# Substitutions in a nanobody against a bacterial low molecular weight protein arginine phosphatase

Target sequence: MKKYLFVCTGNTCRSPMAEAILKKILKSDEVRSAGLNAFPGIPTSHKTVEVLKEIEIEFEGRSQRLNDELVEWADLIICMENWQKEEAMSRFTNSNEKILTIGEWCGKKYLEIGDPVGEDIEGYRIVRDKLLDAIKLGIAQLNF

Starting nanobody, numbered sequentially along the chain: EVQLVESGGGLVQAGGSLRLSCVASGIISDNYILAWYRQPPGNERDWVATIEGDVTHYADSVKGRFTVSRDNAKNTLYLQMNSLEPEDTATYYCWDYYNRIWGQGTLVTVSS

Backbone model:
């Protein structure tokens, strides 16, 4: 089973949402998330939890910082934005081959998933729907 | 560029109470995730409490004793700390997830 690590900035909104979606689709515990600039311990945003619940996904999580252990654990590291990919590659120079953007993973080269923080629940729904579509496409490209 | 300024720290006897304030120089929205962290002497910053809209969460070590709240009209985040213990001694920081900024910290010392 391939090990997936989703990465955003703070690990409270986007990357936990991506983690939850992929876990549900694959029925696999080999999915994690982290933040480049995360401060540990913050619960997943309640808006993230709510929009996941709207599509029958239950999720709880706490923020964690991207680190050597997580990078070594992962087979594939999927960032929400290109600048996050560049930053991760500069921090973990021996792991560049497994670090890509969600757009690169799903076949929409320039796709980036913007941060919904500061937006109302509708902003979170938009991000959820974008992630759902991108993840489905990324999985479809796995074998083939 | 938002700035955060914590205040209300000081020396207090075990069993006592303090209220910390974190005043933002800009608008704090209910849509923001705001948090309190604390850094005990010689240790890393530990998460204490989070508020997002009306939803609050607390670390197990402070649950039932601490209450986080906000006053958006004053752009202020509060931490009410009751039943203080020596283990609560730390510099307390507020964190604004949206603006990705820390305050300067306010020192709380709990003596036995």
């Amino acid at each position: 089973m391939k090990k997936y690590l989703f990465v955003c900035t703070g690990n409270t909104c986007r990357s936990p949402m991506a983690e939850a979606i992929l876990k549900k689709i694959l029925k696999s515990d080999e999915v994690r998330s982290a933040g480049l600039n995360a401060f540990p311990g913050i619960p997943t945003s309640h808006k993230t939890v709510e929009v996941l619940k709207e599509i029958e996904i239950e999720f709880e999580g706490r923020s964690q910082r991207l680190n050597d252990e997580l990078v070594e654990w992962a087979d594939l590291i999927i960032c929400m934005e290109n600048w996050q990919k560049e930053e991760a590659m500069s921090r973990f120079t021996n792991s560049n081959e497994k670090i890509l953007t969600i757009g690169e993973w799903c076949g929409k080269k320039y796709l980036e998933i913007g941060d919904p923080v500061g937006e109302d629940i509708e902003g979170y729904r938009i991000v959820r729907d974008k992630l759902l579509d991108a993840i489905k496409l990324g999985i479809a490209q796995l074998n083939f | 560029e938002v700035q955060l300024v914590e205040s209300g720290g000081g020396l207090v006897q075990a069993g006592g109470s303090l209220r910390l304030s974190c005043v933002a120089s800009g608008i704090i929205s209910d849509n923001y995730i705001l948090a309190w962290y604390r850094q005990p002497p010689g240790n890393e910053r530990d998460w204490v409490a989070t508020i997002e809209g009306d939803v609050t969460h607390y670390a197990d070590s402070v649950k039932g004793r601490f209450t986080v709240s906000r006053d958006n009209a004053k752009n202020t985040l509060y931490l009410q700390m009751n039943s203080l213990e020596p283990e609560d001694t730390a510099t307390y920081y507020c964190w604004d997830y949206y603006n990705r900024i820390w305050g300067q910290g306010t020192l709380v010392t709990v003596s036995s």

Every structure and binding outcome below was computed, and none was measured.

## Step 1: Tyr98Lys

The binder's Tyr98, in CDR3, rested against target Val117 and Gly118. Predicted affinity fell sharply with lysine, and the starting design remained the running best. No reliable bound arrangement emerged, but a positive charge may be a poor match for this small nonpolar patch.

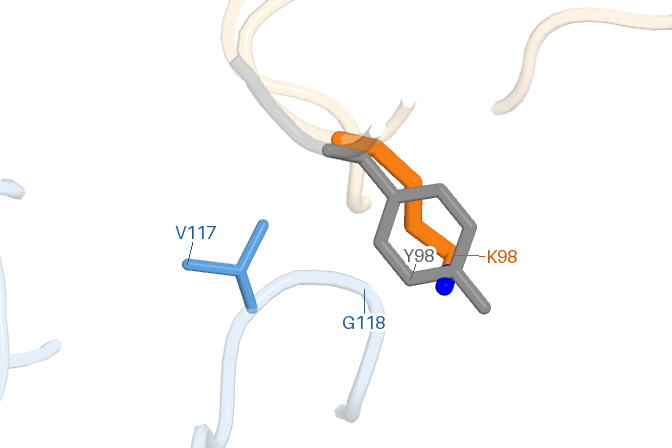
Tyr98Lys beside target Val117 and Gly118, with the old side chain in gray, the new one in orange and target residues in blue. These views use one predicted model apiece and draw its polar contacts as dashes; a bond that most other predictions lack is treated as absent in the text.

## Step 2: Ile33Leu

In CDR1, Ile33 only grazed target Thr12, Cys13, Ile42 and Ser45. The swap to leucine was computed to be unfavorable and was dropped. Leucine kept just a faint touch on target Ile42. Since the two residues are isomers, the position of the branch probably mattered more than size.

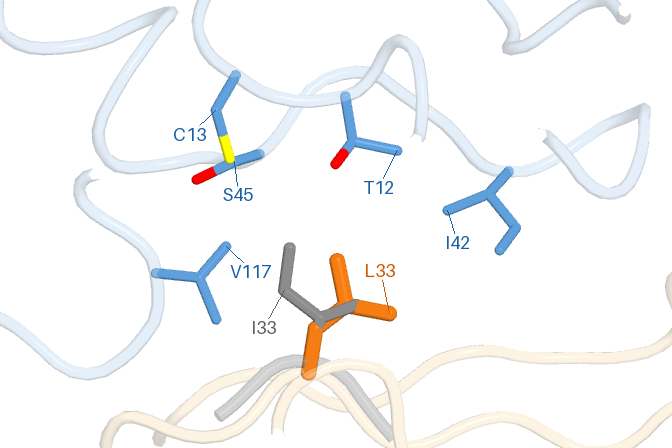
Ile33Leu with target Thr12, Cys13, Ile42 and Ser45.

## Step 3: Glu52Asp

Glu52, in CDR2, lay against target Ser45 and His46, hydrogen-bonded to Ser45 and the His46 backbone, and formed a salt bridge with target Lys47. Aspartate was predicted to weaken binding greatly and was rejected. The complex could not be modelled with confidence. Aspartate carries the same charge but is one carbon shorter, so it may have fallen short of these partners.

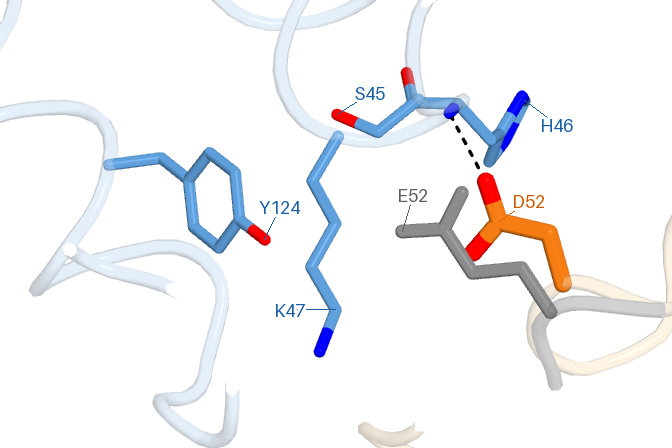
Glu52Asp near target Ser45, His46 and Lys47.

## Step 4: Tyr97Lys

The CDR3 residue Tyr97 sat against target Gly10, Thr12 and Val117, with hydrogen bonds to Thr12 and the Gly10 backbone. Lysine was computed to be strongly unfavorable, leaving the running best unchanged. With no dependable model of the complex, the cause was uncertain, though the flexible amine may have been a poor replacement for tyrosine's hydrogen bonding.

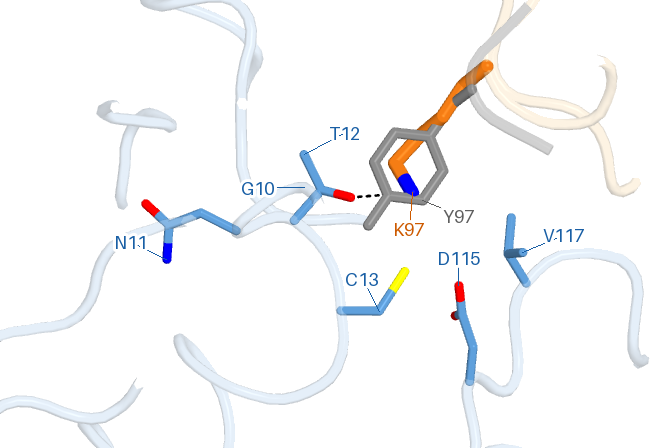
Tyr97Lys among target Gly10, Thr12 and Val117.

## Step 5: Tyr98Phe

This substitution removed the hydroxyl from the binder ring lying on target Val117 and Gly118. Predicted affinity hardly moved, and tyrosine stayed. Phenylalanine made the same contacts, suggesting that the hydroxyl contributed little.

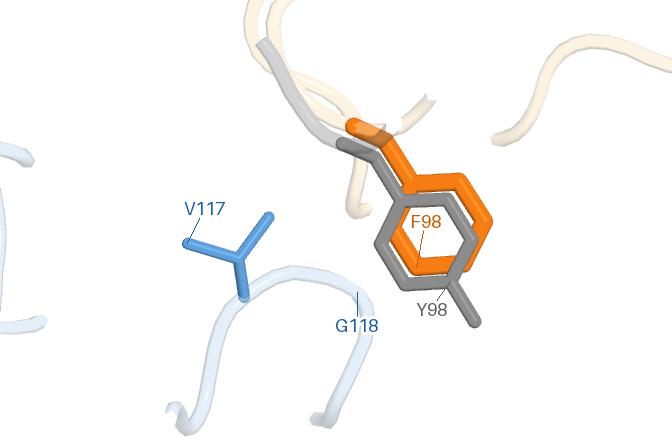
Tyr98Phe next to target Val117 and Gly118.

## Step 6: Tyr32Asp

Tyr32, in CDR1, made only glancing contact with target Gly118. With aspartate, predicted affinity rose sharply, and this design became the running best. Asp32 had no persistent contact with the target, so direct contacts did not explain the gain. An effect on the loop's shape or on overall charge was possible.

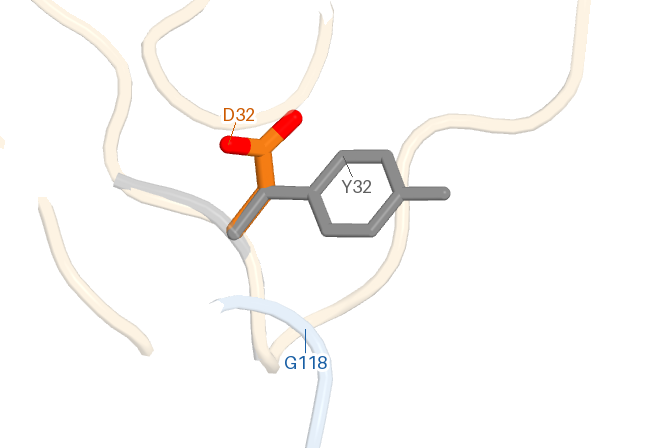
Tyr32Asp near target Gly118.

## Step 7: Tyr98Lys

In the design carrying Asp32, Tyr98 still covered target Val117 and Gly118. Lysine here was predicted to weaken binding severely and was discarded.

Lys98 touched only target Val117. The binder's Tyr97 gained contact with target Ile42, but binder Asn31 lost a hydrogen bond to the target Gly118 backbone, and binder Tyr37 lost its bonds to the backbone of target Phe39 and Pro40. Losses so widely spread suggested that accommodating the charge had shifted the whole binder.

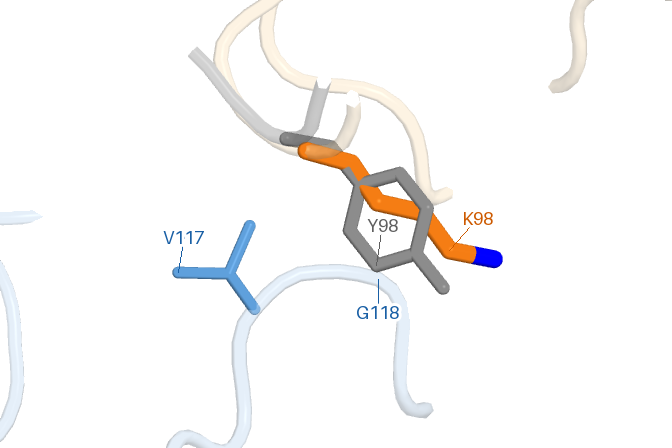
Tyr98Lys in the Asp32 design, with target Val117 and Gly118.

## Step 8: Ile33Tyr

In the running best, the binder's Ile33 leaned on target Val117. Tyrosine was computed to be highly unfavorable, so isoleucine remained. The prediction settled on no trustworthy complex. A large, rigid ring may not have fitted a space where even leucine had fared worse.

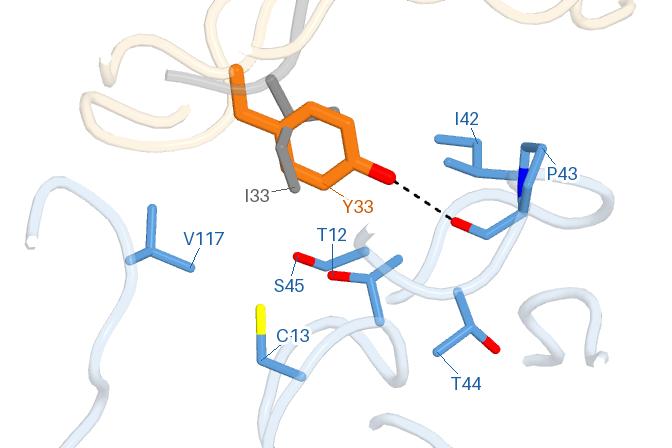
Ile33Tyr with target Thr12, Ile42, Ser45 and Val117.

## Step 9: Tyr97Arg

The binder's Tyr97 now contacted target Gly10, Thr12 and Val117 and hydrogen-bonded to Thr12. Arginine left predicted affinity about level and was not adopted.

Arg97 preserved the Thr12 bond and the Val117 contact, while binder Ile33 gained contact with target Ser45. The arginine also formed a salt bridge with target Asp115 but came near the positive charge of target Arg14, and these effects may have cancelled. Given the earlier lysine result, positive charge alone seemed not to decide the outcome.

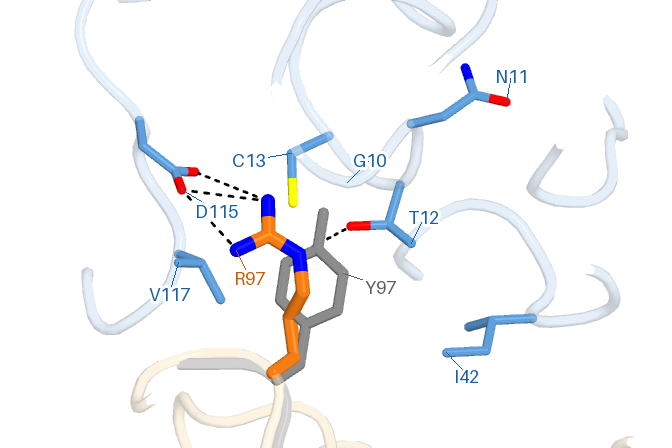
Tyr97Arg near target Thr12, Asp115 and Val117.

## Step 10: Trp95His

Trp95, at the base of CDR3, pressed against target Phe39. Predicted affinity fell steeply with histidine, and tryptophan was retained. His95 made no lasting target contact, and binder Tyr37 lost its hydrogen bonds to the backbone of target Phe39 and Pro40. The smaller, more polar ring probably could not hold the phenylalanine's loop in place.

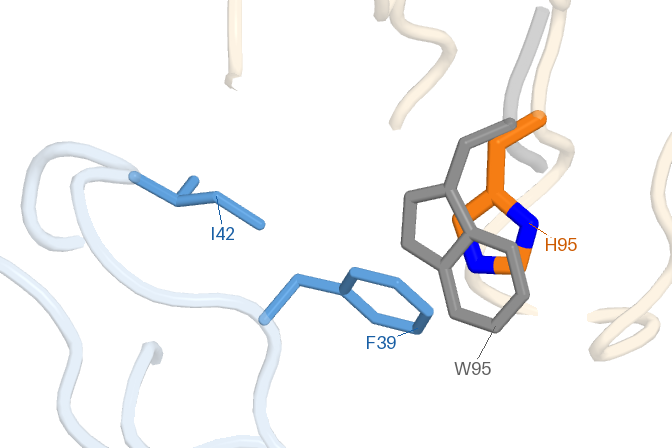
Trp95His beside target Phe39 and Ile42.

## Step 11: Tyr97Trp

Tryptophan replaced the binder tyrosine that bonded to target Thr12 and touched Gly10 and Val117. The substitution was predicted to weaken binding greatly and was set aside.

Trp97 lay on target Thr12 and Ile42 without the hydrogen bond. The backbone of target Gly118 also lost a bond from binder Asn31, and that of target Phe39 and Pro40 lost those from binder Tyr37. The bulkier ring likely unsettled the surrounding interface.

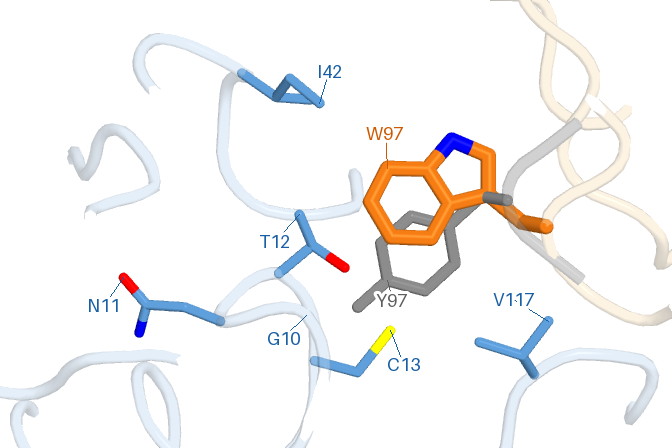
Tyr97Trp among target Gly10, Thr12, Ile42 and Val117.

## Step 12: Tyr97Phe

Phenylalanine kept the ring of binder Tyr97, which lay on target Gly10, Thr12 and Val117, but lacked the hydroxyl that bonded to Thr12. Predicted affinity fell, and the running best stood.

Phe97 touched only target Ile42, and binder Asn31 and Tyr37 lost the same bonds as with tryptophan. Binder Glu52 gained a hydrogen bond to the target Lys47 backbone, while binder Arg100 came close to the like-charged target Arg14. Unlike the hydroxyl at binder position 98, this one appeared to anchor its side chain.

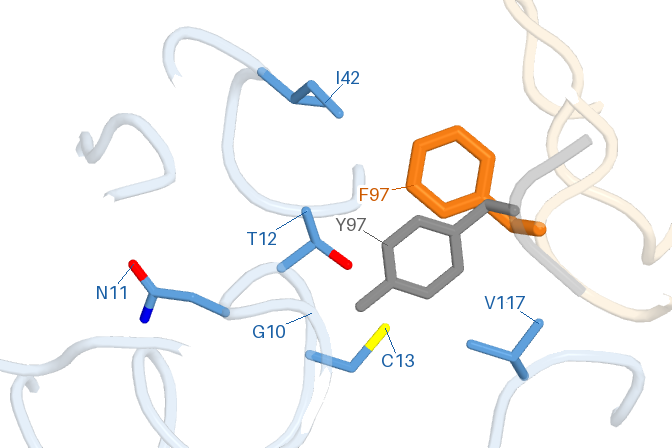
Tyr97Phe with target Gly10, Thr12, Ile42 and Val117.

## Step 13: Tyr97Glu

Here an acidic side chain took the place of the binder tyrosine on target Gly10, Thr12 and Val117. Glutamate was computed to be favorable, and the design with Asp32 and Glu97 became the running best.

Glu97 kept the Thr12 hydrogen bond and the Val117 contact. Binder Ile33 gained contact with target Ser45, and binder Arg100 traded its salt bridge with target Asp115 for a hydrogen bond to the target Asn37 backbone. The side chain of binder Asn31 lost its bond to target Gly118.

Tyrosine, arginine and glutamate all bonded to Thr12, so that bond seemed more important than a ring. Glutamate's advantage may have come from a negative charge suiting the neighborhood of target Arg14.

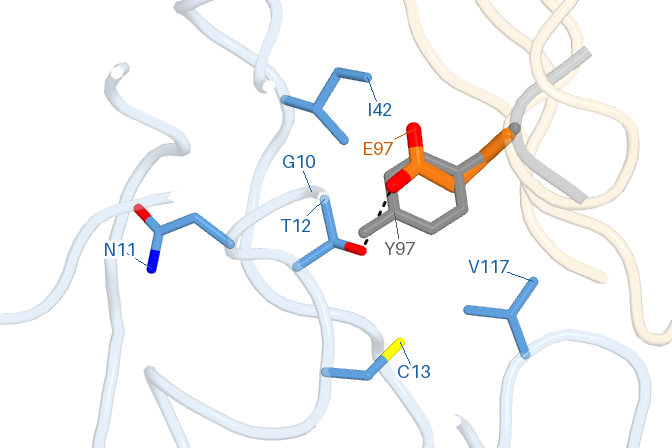
Tyr97Glu near target Gly10, Thr12 and Val117.

## Step 14: Ile33Arg

The binder's Ile33 now rested on target Ser45. With arginine, predicted affinity fell a long way, and the substitution was rejected.

Arg33 touched target Thr12, Ile42 and Ser45 and bonded to the Pro43 backbone, while binder Thr50 gained contact with target Ile42. However, binder Asn31 lost its backbone bond to target Gly118 and reached target Lys47 through its backbone instead of its side chain. Binder Tyr37 also lost its bond to target Pro40. The long side chain probably made its new contacts by displacing better ones.

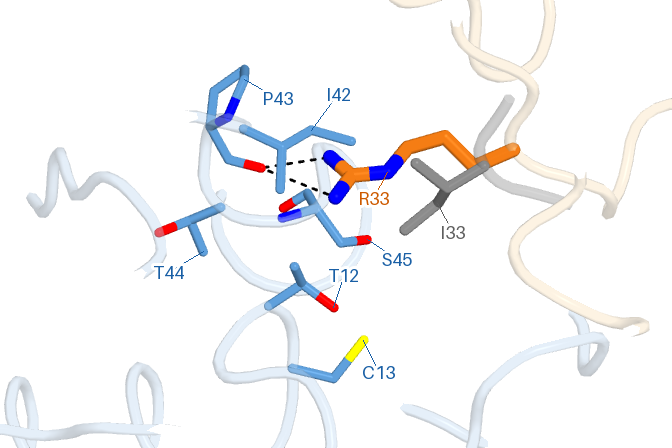
Ile33Arg among target Thr12, Ile42, Pro43 and Ser45.

## Step 15: Val55Tyr

Val55, in CDR2, touched target His46. Tyrosine was computed to be roughly neutral, so valine stayed. Tyr55 kept the contact and added a hydrogen bond to His46. That bond may have been worth little more than the bonds to water it replaced.

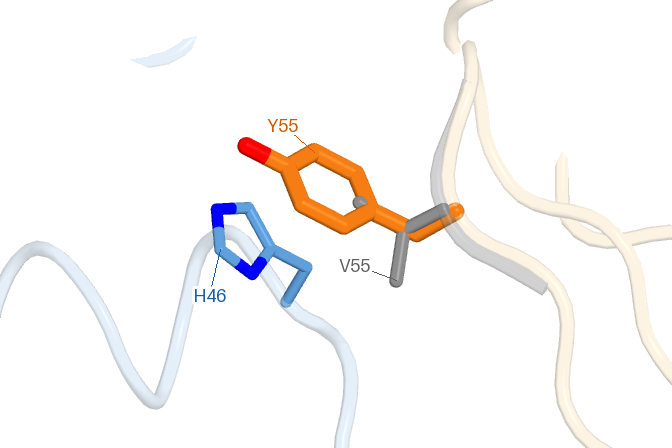
Val55Tyr beside target His46.

## Step 16: His57Tyr

Another CDR2 residue, His57, lay against target Pro43. Predicted affinity was essentially unchanged by tyrosine, and the running best kept histidine. Tyr57 sat on the same proline, which suggested that either flat ring could serve.

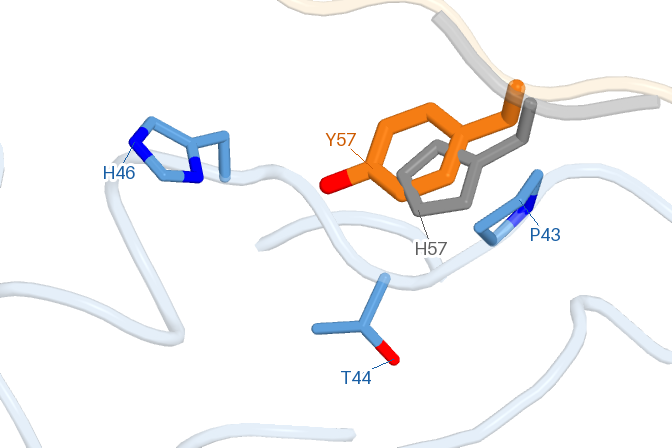
His57Tyr next to target Pro43.

## Step 17: Tyr98Ala

Alanine cut the binder side chain on target Val117 and Gly118 down to a methyl group. It was predicted neither to strengthen nor to weaken binding appreciably, and was not carried forward.

Ala98 still touched target Val117. Binder Asn31 lost its backbone bond to target Gly118, while binder Glu97 and Arg100 settled against target Thr12 and Asn37, respectively. The ring thus seemed dispensable, so lysine's earlier penalty more likely came from its charge than from the missing tyrosine.

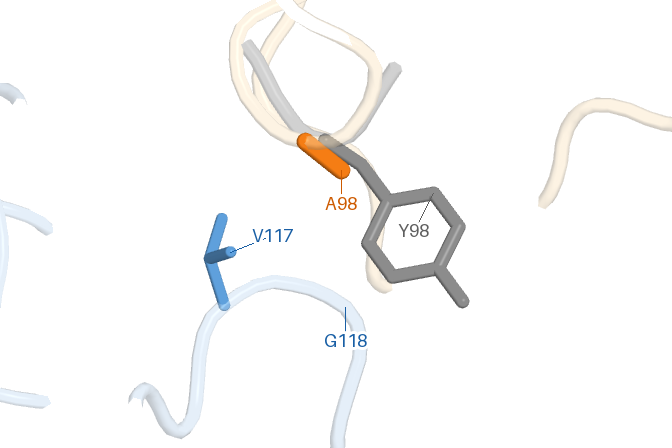
Tyr98Ala with target Val117 and Gly118.

## Step 18: Arg100Gln

Arg100, in CDR3, contacted target Thr9 and hydrogen-bonded to the target Asn37 backbone. Glutamine was computed to be unfavorable, and arginine was kept. Gln100 bonded to Asn37 but no longer touched Thr9, and binder Ile33 lost contact with target Ser45. Arginine's greater reach, or its charge, probably helped to seat the loop.

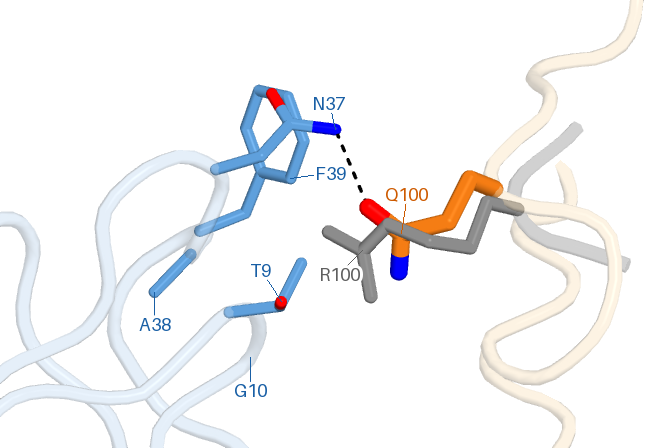
Arg100Gln near target Thr9 and Asn37.

## The final design

The best design overall came from step 13 and carried Tyr32Asp and Tyr97Glu. Its predicted affinity was far above that of the starting nanobody, and its interface was modelled with confidence.

Final sequence: EVQLVESGGGLVQAGGSLRLSCVASGIISDNDILAWYRQPPGNERDWVATIEGDVTHYADSVKGRFTVSRDNAKNTLYLQMNSLEPEDTATYYCWDEYNRIWGQGTLVTVSS

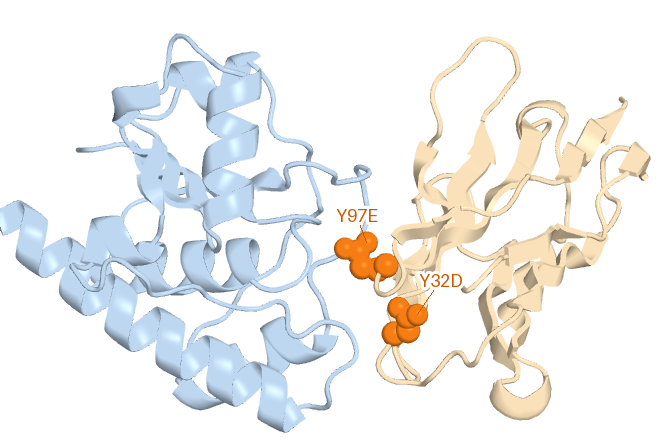
The whole final complex, with the target in pale blue, the binder in pale orange and the substituted side chains, Asp32 and Glu97, as orange spheres.

## What this target wants from a binder

The predictions favored an aromatic surface against the target's loop from Phe39 to Pro43. Binder Trp95, Tyr37 and Trp102 met target Phe39, while binder Trp47 covered target Gly41 to Pro43 and Arg62. Of these, only Trp95 was varied, and histidine could not replace it. Several of the large predicted losses coincided with broken hydrogen bonds from Tyr37 to this loop's backbone.

At binder position 97, the models preferred a side chain that bonded to target Thr12 and touched Val117, with glutamate best. They favored glutamate over aspartate at 52, beside target Ser45 and His46, as well as isoleucine at 33 and arginine at 100. Aspartate at 32 gave the largest predicted gain, although contacts did not explain it. Binder Asn31, never varied, linked target Lys47 and Gly118.

Binder positions 55 and 57 accepted tyrosine, and 98 accepted phenylalanine or alanine, all without predicted benefit. The predictions argued against lysine at 97 or 98, rings lacking the Thr12 bond at 97, and added bulk or altered branching at 33. Overall, they favored substitutions that left the surrounding hydrogen bonds largely intact over those that gained local contacts at their expense.